# Side-chain changes in a minibinder against a putative pterin-4-alpha-carbinolamine dehydratase

The target was a bacterial putative pterin-4-alpha-carbinolamine dehydratase.

Target sequence: MELSEKKCISCEGAGSALADEEVEAMLMQIPGWEVSGIRIERTFRLSNFVEAMKLANQIAEIAEQENHHPDLHISWGKVRVELSTHSVGGLSENDFIVAAKINKIWDREEHEQAI

Starting binder sequence: MPDFDVTLHLGKDEESGEYYAEIENNDDPSDYLYAYPTKDGYDYEIYANNPEFREIAELAIELFKRFAS

The two are predicted to dock like this:
Amino acid sequence: MELSEKKCISCEGAGSALADEEVEAMLMQIPGWEVSGIRIERTFRLSNFVEAMKLANQIAEIAEQENHHPDLHISWGKVRVELSTHSVGGLSENDFIVAAKINKIWDREEHEQAI
Amino acid sequence: MPDFDVTLHLGKDEESGEYYAEIENNDDPSDYLYAYPTKDGYDYEIYANNPEFREIAELAIELFKRFAS
Repeated sequence: MELSEKKCISCEGAGSALADEEVEAMLMQIPGWEVSGIRIERTFRLSNFVEAMKLANQIAEIAEQENHHPDLHISWGKVRVELSTHSVGGLSENDFIVAAKINKIWDREEHEQAI
Repeated sequence: MPDFDVTLHLGKDEESGEYYAEIENNDDPSDYLYAYPTKDGYDYEIYANNPEFREIAELAIELFKRFAS
């Protein structure tokens, strides 16, 4: 099952963060995302502020459905998304599930070619 | 349509776990929005001298409501 097809589960309580090797394996499934400290992040570039807000609202819909919310930094033509799991003090599979769902929306609405 | 130099941050405060939203107009610091949860829902403070900034702030509030609910 692909990450984008999975459902986030609660990590409240005794959960633990993913090991570095697990993080590396999951990063391979979400192109465009990078590890930054205890978070993963990706910056999406758009035409203007209205288009940035449109993407942000689509991300909000995913976050509502999964009950797992990223941090968003929105400016003119740009959305930077940061994901982490506070209850484990690092990264969980939920972070990668949400990232994959964001990529799926982005890939449908924008054609982006990696160089 | 307006080309403001603004920064909107929607996030979760790491100490409290509460969601919040803030906008700053980097060209005019008297324009700002701060939205935060309360015991009964949410509240916000808007200071907007520019009508176009107020329009952006209202979009941010609607986005914040989706995070705070």

All structures and effects on binding described here were computed, and none was measured experimentally.

## 1. L8E and L10F

The design carrying L8E and L10F ranked worse than the starting binder, which remained the baseline. Binder L8 had packed against target M53 and I74, and the backbones of L8 and L10 had hydrogen-bonded to target I74 and L72. The variant could not be placed reliably. A charge in the hydrophobic site of L8 was probably costly, although L10F may have contributed.

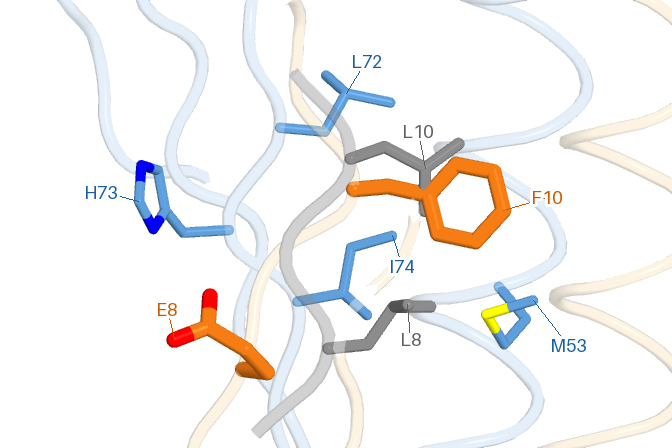
L8E and L10F overlaid on the earlier pose near target M53, L72, H73 and I74, with old side chains gray, new ones orange and target residues blue. Each close-up shows one of several predicted models, with close polar atoms joined by dashes; only those that persist from model to model count as bonds in the text.

## 2. R66Y

R66Y was disfavored by the calculation. On the binder's helix, R66 had hydrogen-bonded to target N57, lain against A60, E61 and E64, and formed a salt bridge with E64. The tyrosine variant had no dependable binding geometry, perhaps because a neutral ring could not complement this acidic patch.

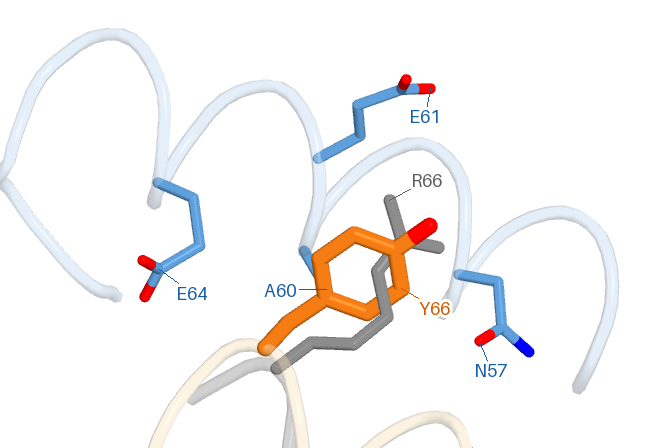
R66Y beside target N57, A60, E61 and E64.

## 3. L63V and F67A

With L63V and F67A, predicted binding was reduced. Binder L63 had rested on target M53, A56 and N57, while F67 had covered target A60, H69 and L72. Both changes removed hydrophobic bulk from the helix, and either could have contributed to the uncertain placement of this design.

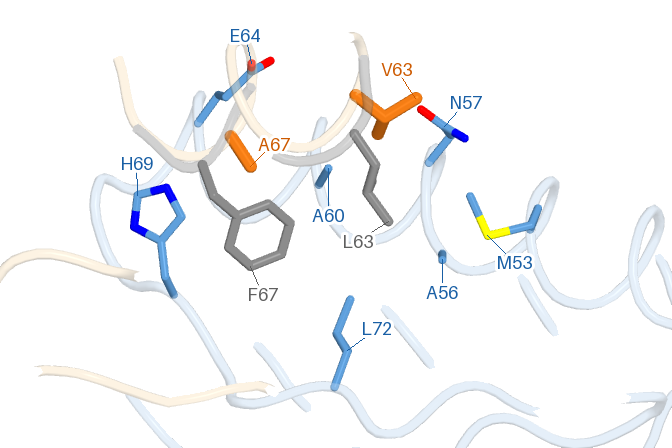
L63V and F67A overlaid on the earlier pose near target M53, A56, N57, A60, H69 and L72.

## 4. H9Q and F67S

The combination of H9Q and F67S ranked worse. On the binder's first strand, H9 had packed against and hydrogen-bonded to target H73. No reliable complex emerged. A small polar serine seemed a poor substitute for F67 over target A60 and L72, but its effect could not be separated from that of H9Q.

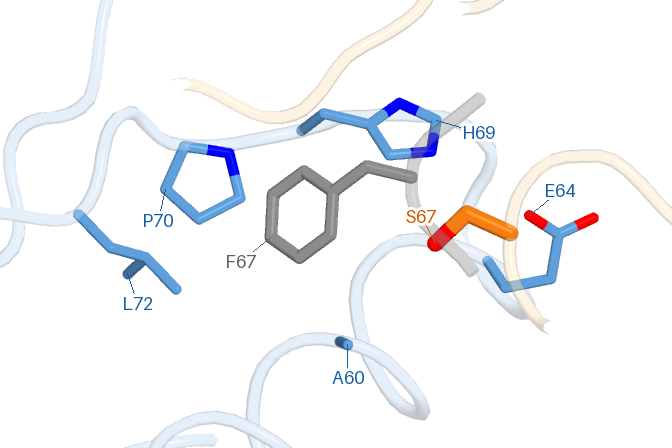
F67S beside target A60, H69, P70 and L72.

## 5. R66S and F67W

R66S together with F67W reduced predicted binding. Serine lacked the reach and charge that had paired binder R66 with target E64, and tryptophan enlarged the neighboring ring. The binder's position was too uncertain for new contacts to be assigned, and the starting sequence was still the baseline.

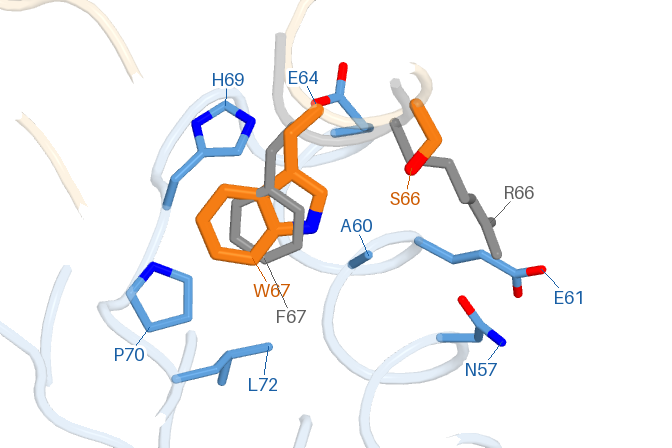
R66S and F67W beside target N57, A60, E61, E64, H69 and L72.

## 6. L10I

L10I improved the modelled interface and became the baseline. Position 10 kept its backbone hydrogen bond with target L72, and the backbone of binder R66 gained one to target H69. Isoleucine, being beta-branched, suits strands and may have steadied the pairing with the target strand, although the local contacts showed no clear cause.

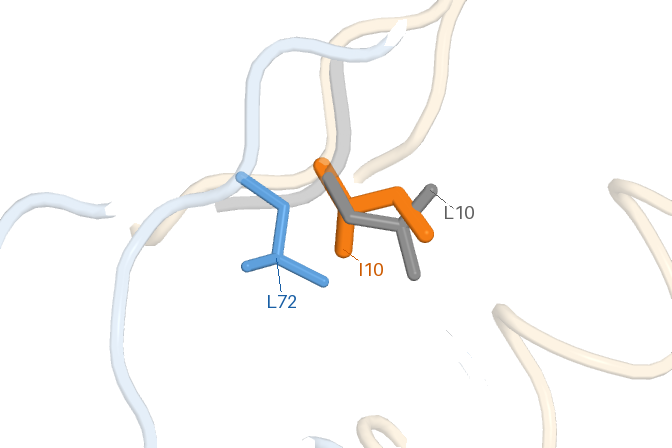
L10I beside target L72.

## 7. K12Y and L59T

Predicted binding was essentially unchanged by K12Y and L59T, and neither was kept. Binder Y12 packed against target H86, giving up the backbone hydrogen bond from K12 to target D71, and binder E14 gained a hydrogen bond to H86. Binder position 59 only grazed target M53 with either side chain. Gains and losses may have offset each other.

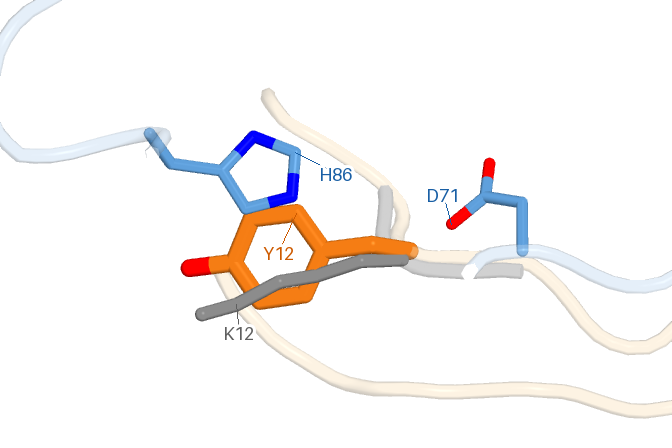
K12Y beside target D71 and H86.

## 8. F67W

On its own, F67W ranked worse than the baseline. Like the phenylalanine, binder W67 covered target A60, H69, P70 and L72, and it added a hydrogen bond to the P70 backbone. However, binder Y19 lost its bond to the backbone of target H69. The larger indole may have disturbed the fit around this target loop.

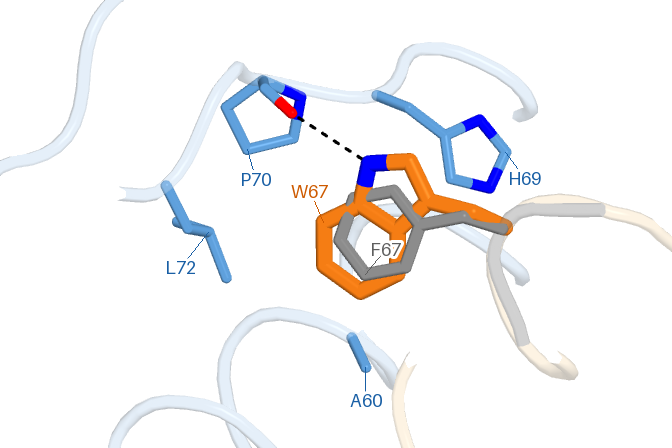
F67W beside target A60, H69, P70 and L72.

## 9. K12F

The calculation favored K12F, which was carried forward. Binder F12 retained the backbone hydrogen bond to target D71 while packing on target H86, and binder E14 again bonded to H86. An aromatic ring apparently suited this histidine. Design 7 had made similar contacts without a gain, but it had lacked the D71 bond and also carried L59T.

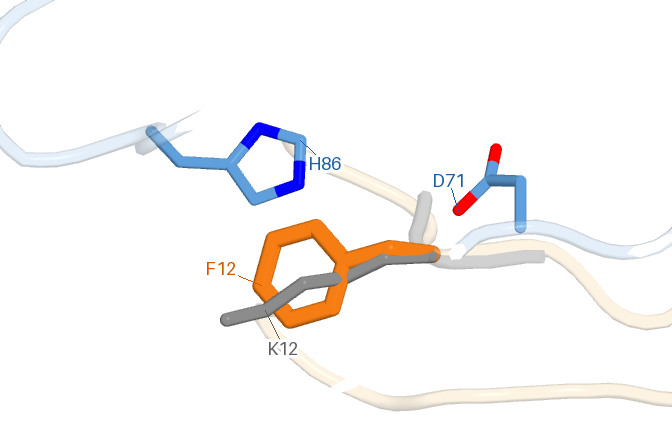
K12F beside target D71 and H86.

## 10. D3P and V6I

The design with D3P and V6I ranked better and replaced the baseline. In the binder's N-terminal loop, D3 had packed against and hydrogen-bonded to target W76, whereas P3 made no persistent contact. Binder I6 lay against target F49, as valine had. The contacts did not explain the gain, which might have come from a stiffer loop or a slightly larger hydrophobic side chain.

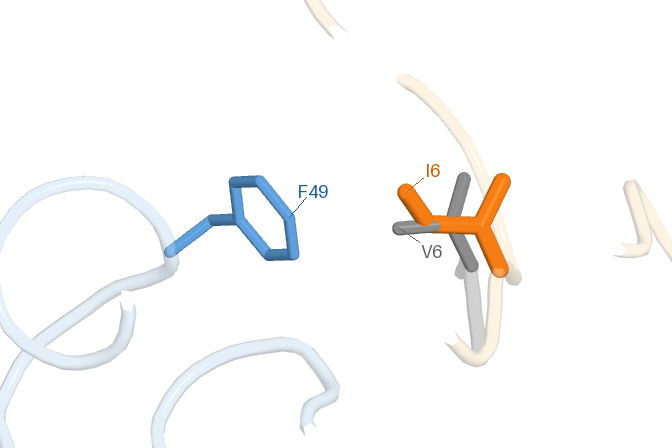
V6I beside target F49.

## 11. I10L and F67L

The modelled interface deteriorated sharply with I10L and F67L. Binder position 10 kept its contacts with target L72, but L67 reached only A60, leaving H69, P70 and L72. Binder Y19 and R66 lost hydrogen bonds to the backbones of target H69 and N57, and F12 moved from target H86 to H69. New bonds from binder I6 and T7 to target S75 did not compensate. Losing the ring at position 67 probably mattered, although the design also reversed the favorable L10I.

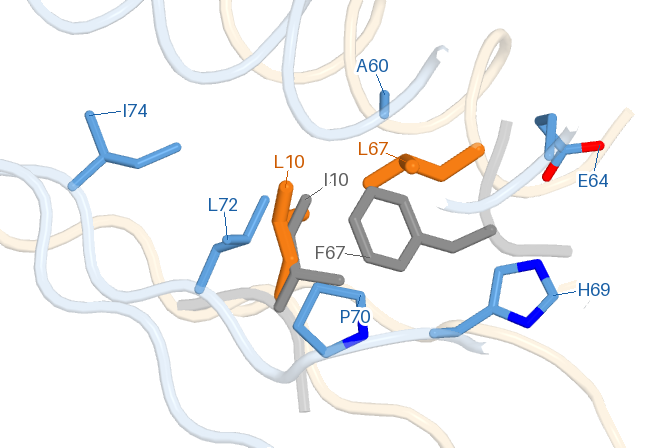
I10L and F67L beside target A60, H69, P70, L72 and I74.

## 12. P2K and L59Y

P2K and L59Y were disfavored as a pair. Binder K2 packed on target W76 as proline had, and binder P3 joined it there. Binder Y59, like the leucine, made only marginal contact with target M53. These contacts offered no clear reason for the decline.

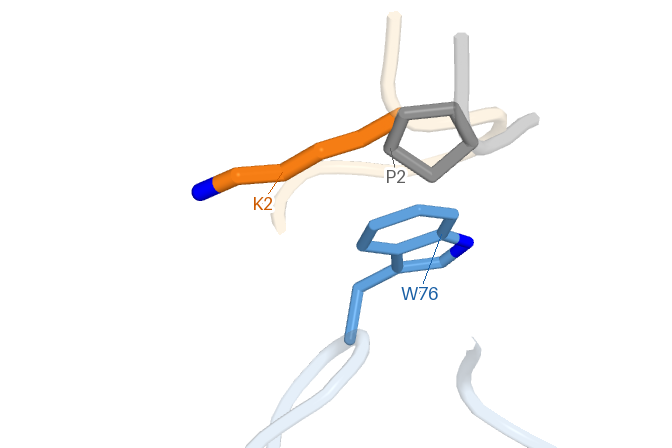
P2K beside target W76.

## 13. L63V and F67Y

Predicted binding improved with L63V and F67Y, and both entered the baseline. Binder Y67 preserved the ring's packing on target A60, H69, P70 and L72 and added a hydrogen bond to the P70 backbone. Unlike W67, it did so without displacing the bond from binder Y19 to target H69. Binder V63 kept target A56 and N57 but no longer reached M53.

Elsewhere, binder P3 and F4 settled on target W76, and F4 also met F49, while binder F12 and R66 lost their hydrogen bonds to target D71 and N57. The tyrosine hydroxyl was a plausible source of the gain, but neither change was tested alone.

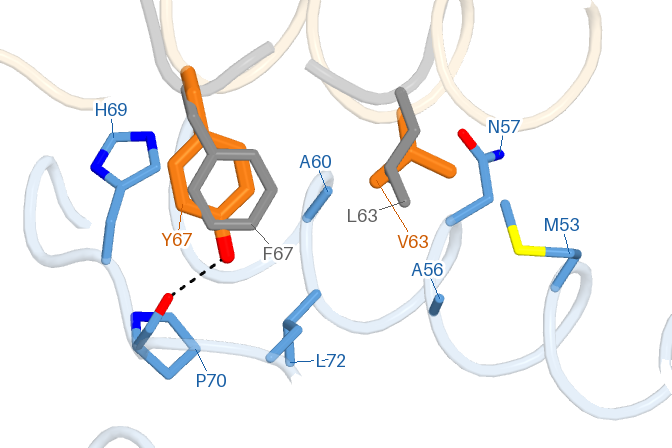
L63V and F67Y beside target M53, A56, N57, A60, H69, P70 and L72.

## 14. H9D and I56A

The design combining H9D and I56A ranked far worse. Binder D9 hydrogen-bonded to target H73 in place of the histidine's packing, and the binder's new alanine still touched target F49. Binder F12 regained its bond to target D71, but Y19 lost its bond to the target H69 backbone. Thinner coverage of F49, or an acid close to target D71, could have been responsible.

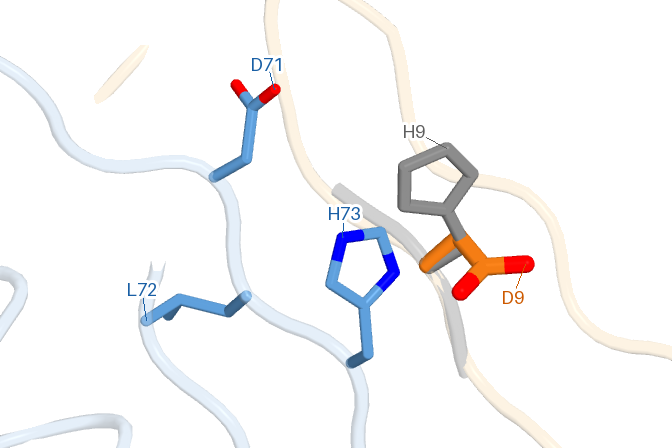
H9D beside target D71, L72 and H73.

## 15. F12D and L59H

F12D with L59H greatly reduced predicted binding. In the baseline, binder F12 had packed on target H86, and L59 had come to rest on target M53. The variant yielded no trustworthy arrangement. Both changes replaced hydrophobic contacts with polar groups, and the aspartate may also have been repelled by target D71.

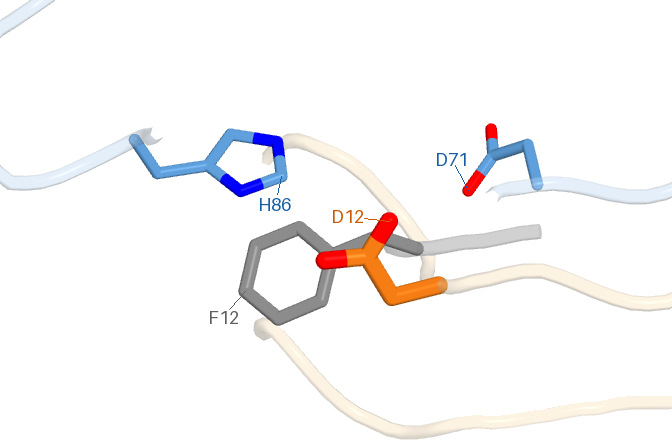
F12D beside target D71 and H86.

## 16. R66T

The calculation strongly disfavored R66T. Binder T66 still touched target A60 and E61, but the salt bridges to E61 and E64 and the backbone hydrogen bond to H69 disappeared. Binder P3 and F4 lost contact with target W76 and F49, respectively. Binder E14 gained packing on target H86, and Y19 traded its bond to the target H69 backbone for another to that residue. Together with R66Y, this suggested that the site needed a long, positively charged side chain.

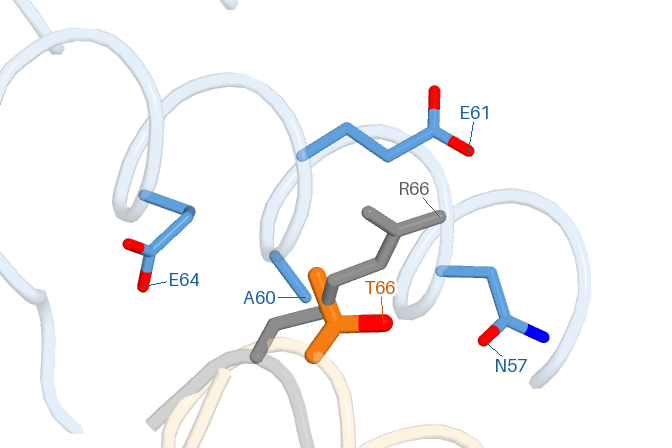
R66T beside target N57, A60, E61 and E64.

## The final design

Design 13 was the best overall, carrying D3P, V6I, L10I, K12F, L63V and F67Y. It ranked far better than the starting binder, and its interface was predicted with confidence.

Final binder sequence: MPPFDITLHIGFDEESGEYYAEIENNDDPSDYLYAYPTKDGYDYEIYANNPEFREIAELAIEVFKRYAS

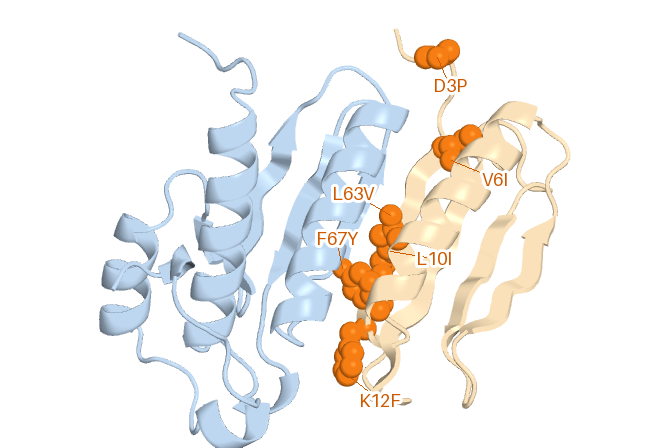
The final complex, with the target pale blue, the binder pale orange and side chains that differ from the start shown as orange spheres.

## What the predictions favored

The predictions favored a binder strand paired with target L72 and I74, with isoleucine at binder position 10 and phenylalanine at 12 against target H86. On the binder's helix, they favored arginine at 66 facing target E61 and E64, and a single aromatic ring at 67 over target A60, H69, P70 and L72. The best design had tyrosine there, bonded to the P70 backbone, with binder Y19 bonded to the H69 backbone.

Hydrophobic residues completed the modelled interface: binder L8 and L59 on target M53, V63 on target A56, F4 and I56 on target F49, and P2, P3 and F4 on target W76. Binder H9 lay against target H73. The individual importance of these residues was less certain, since none was changed alone.

The clearest changes to avoid were replacing R66 and enlarging position 67 to tryptophan. Designs with a non-aromatic residue at 67, an acid at 8, 9 or 12, or alanine at binder position 56 were also disfavored, although each carried a second change.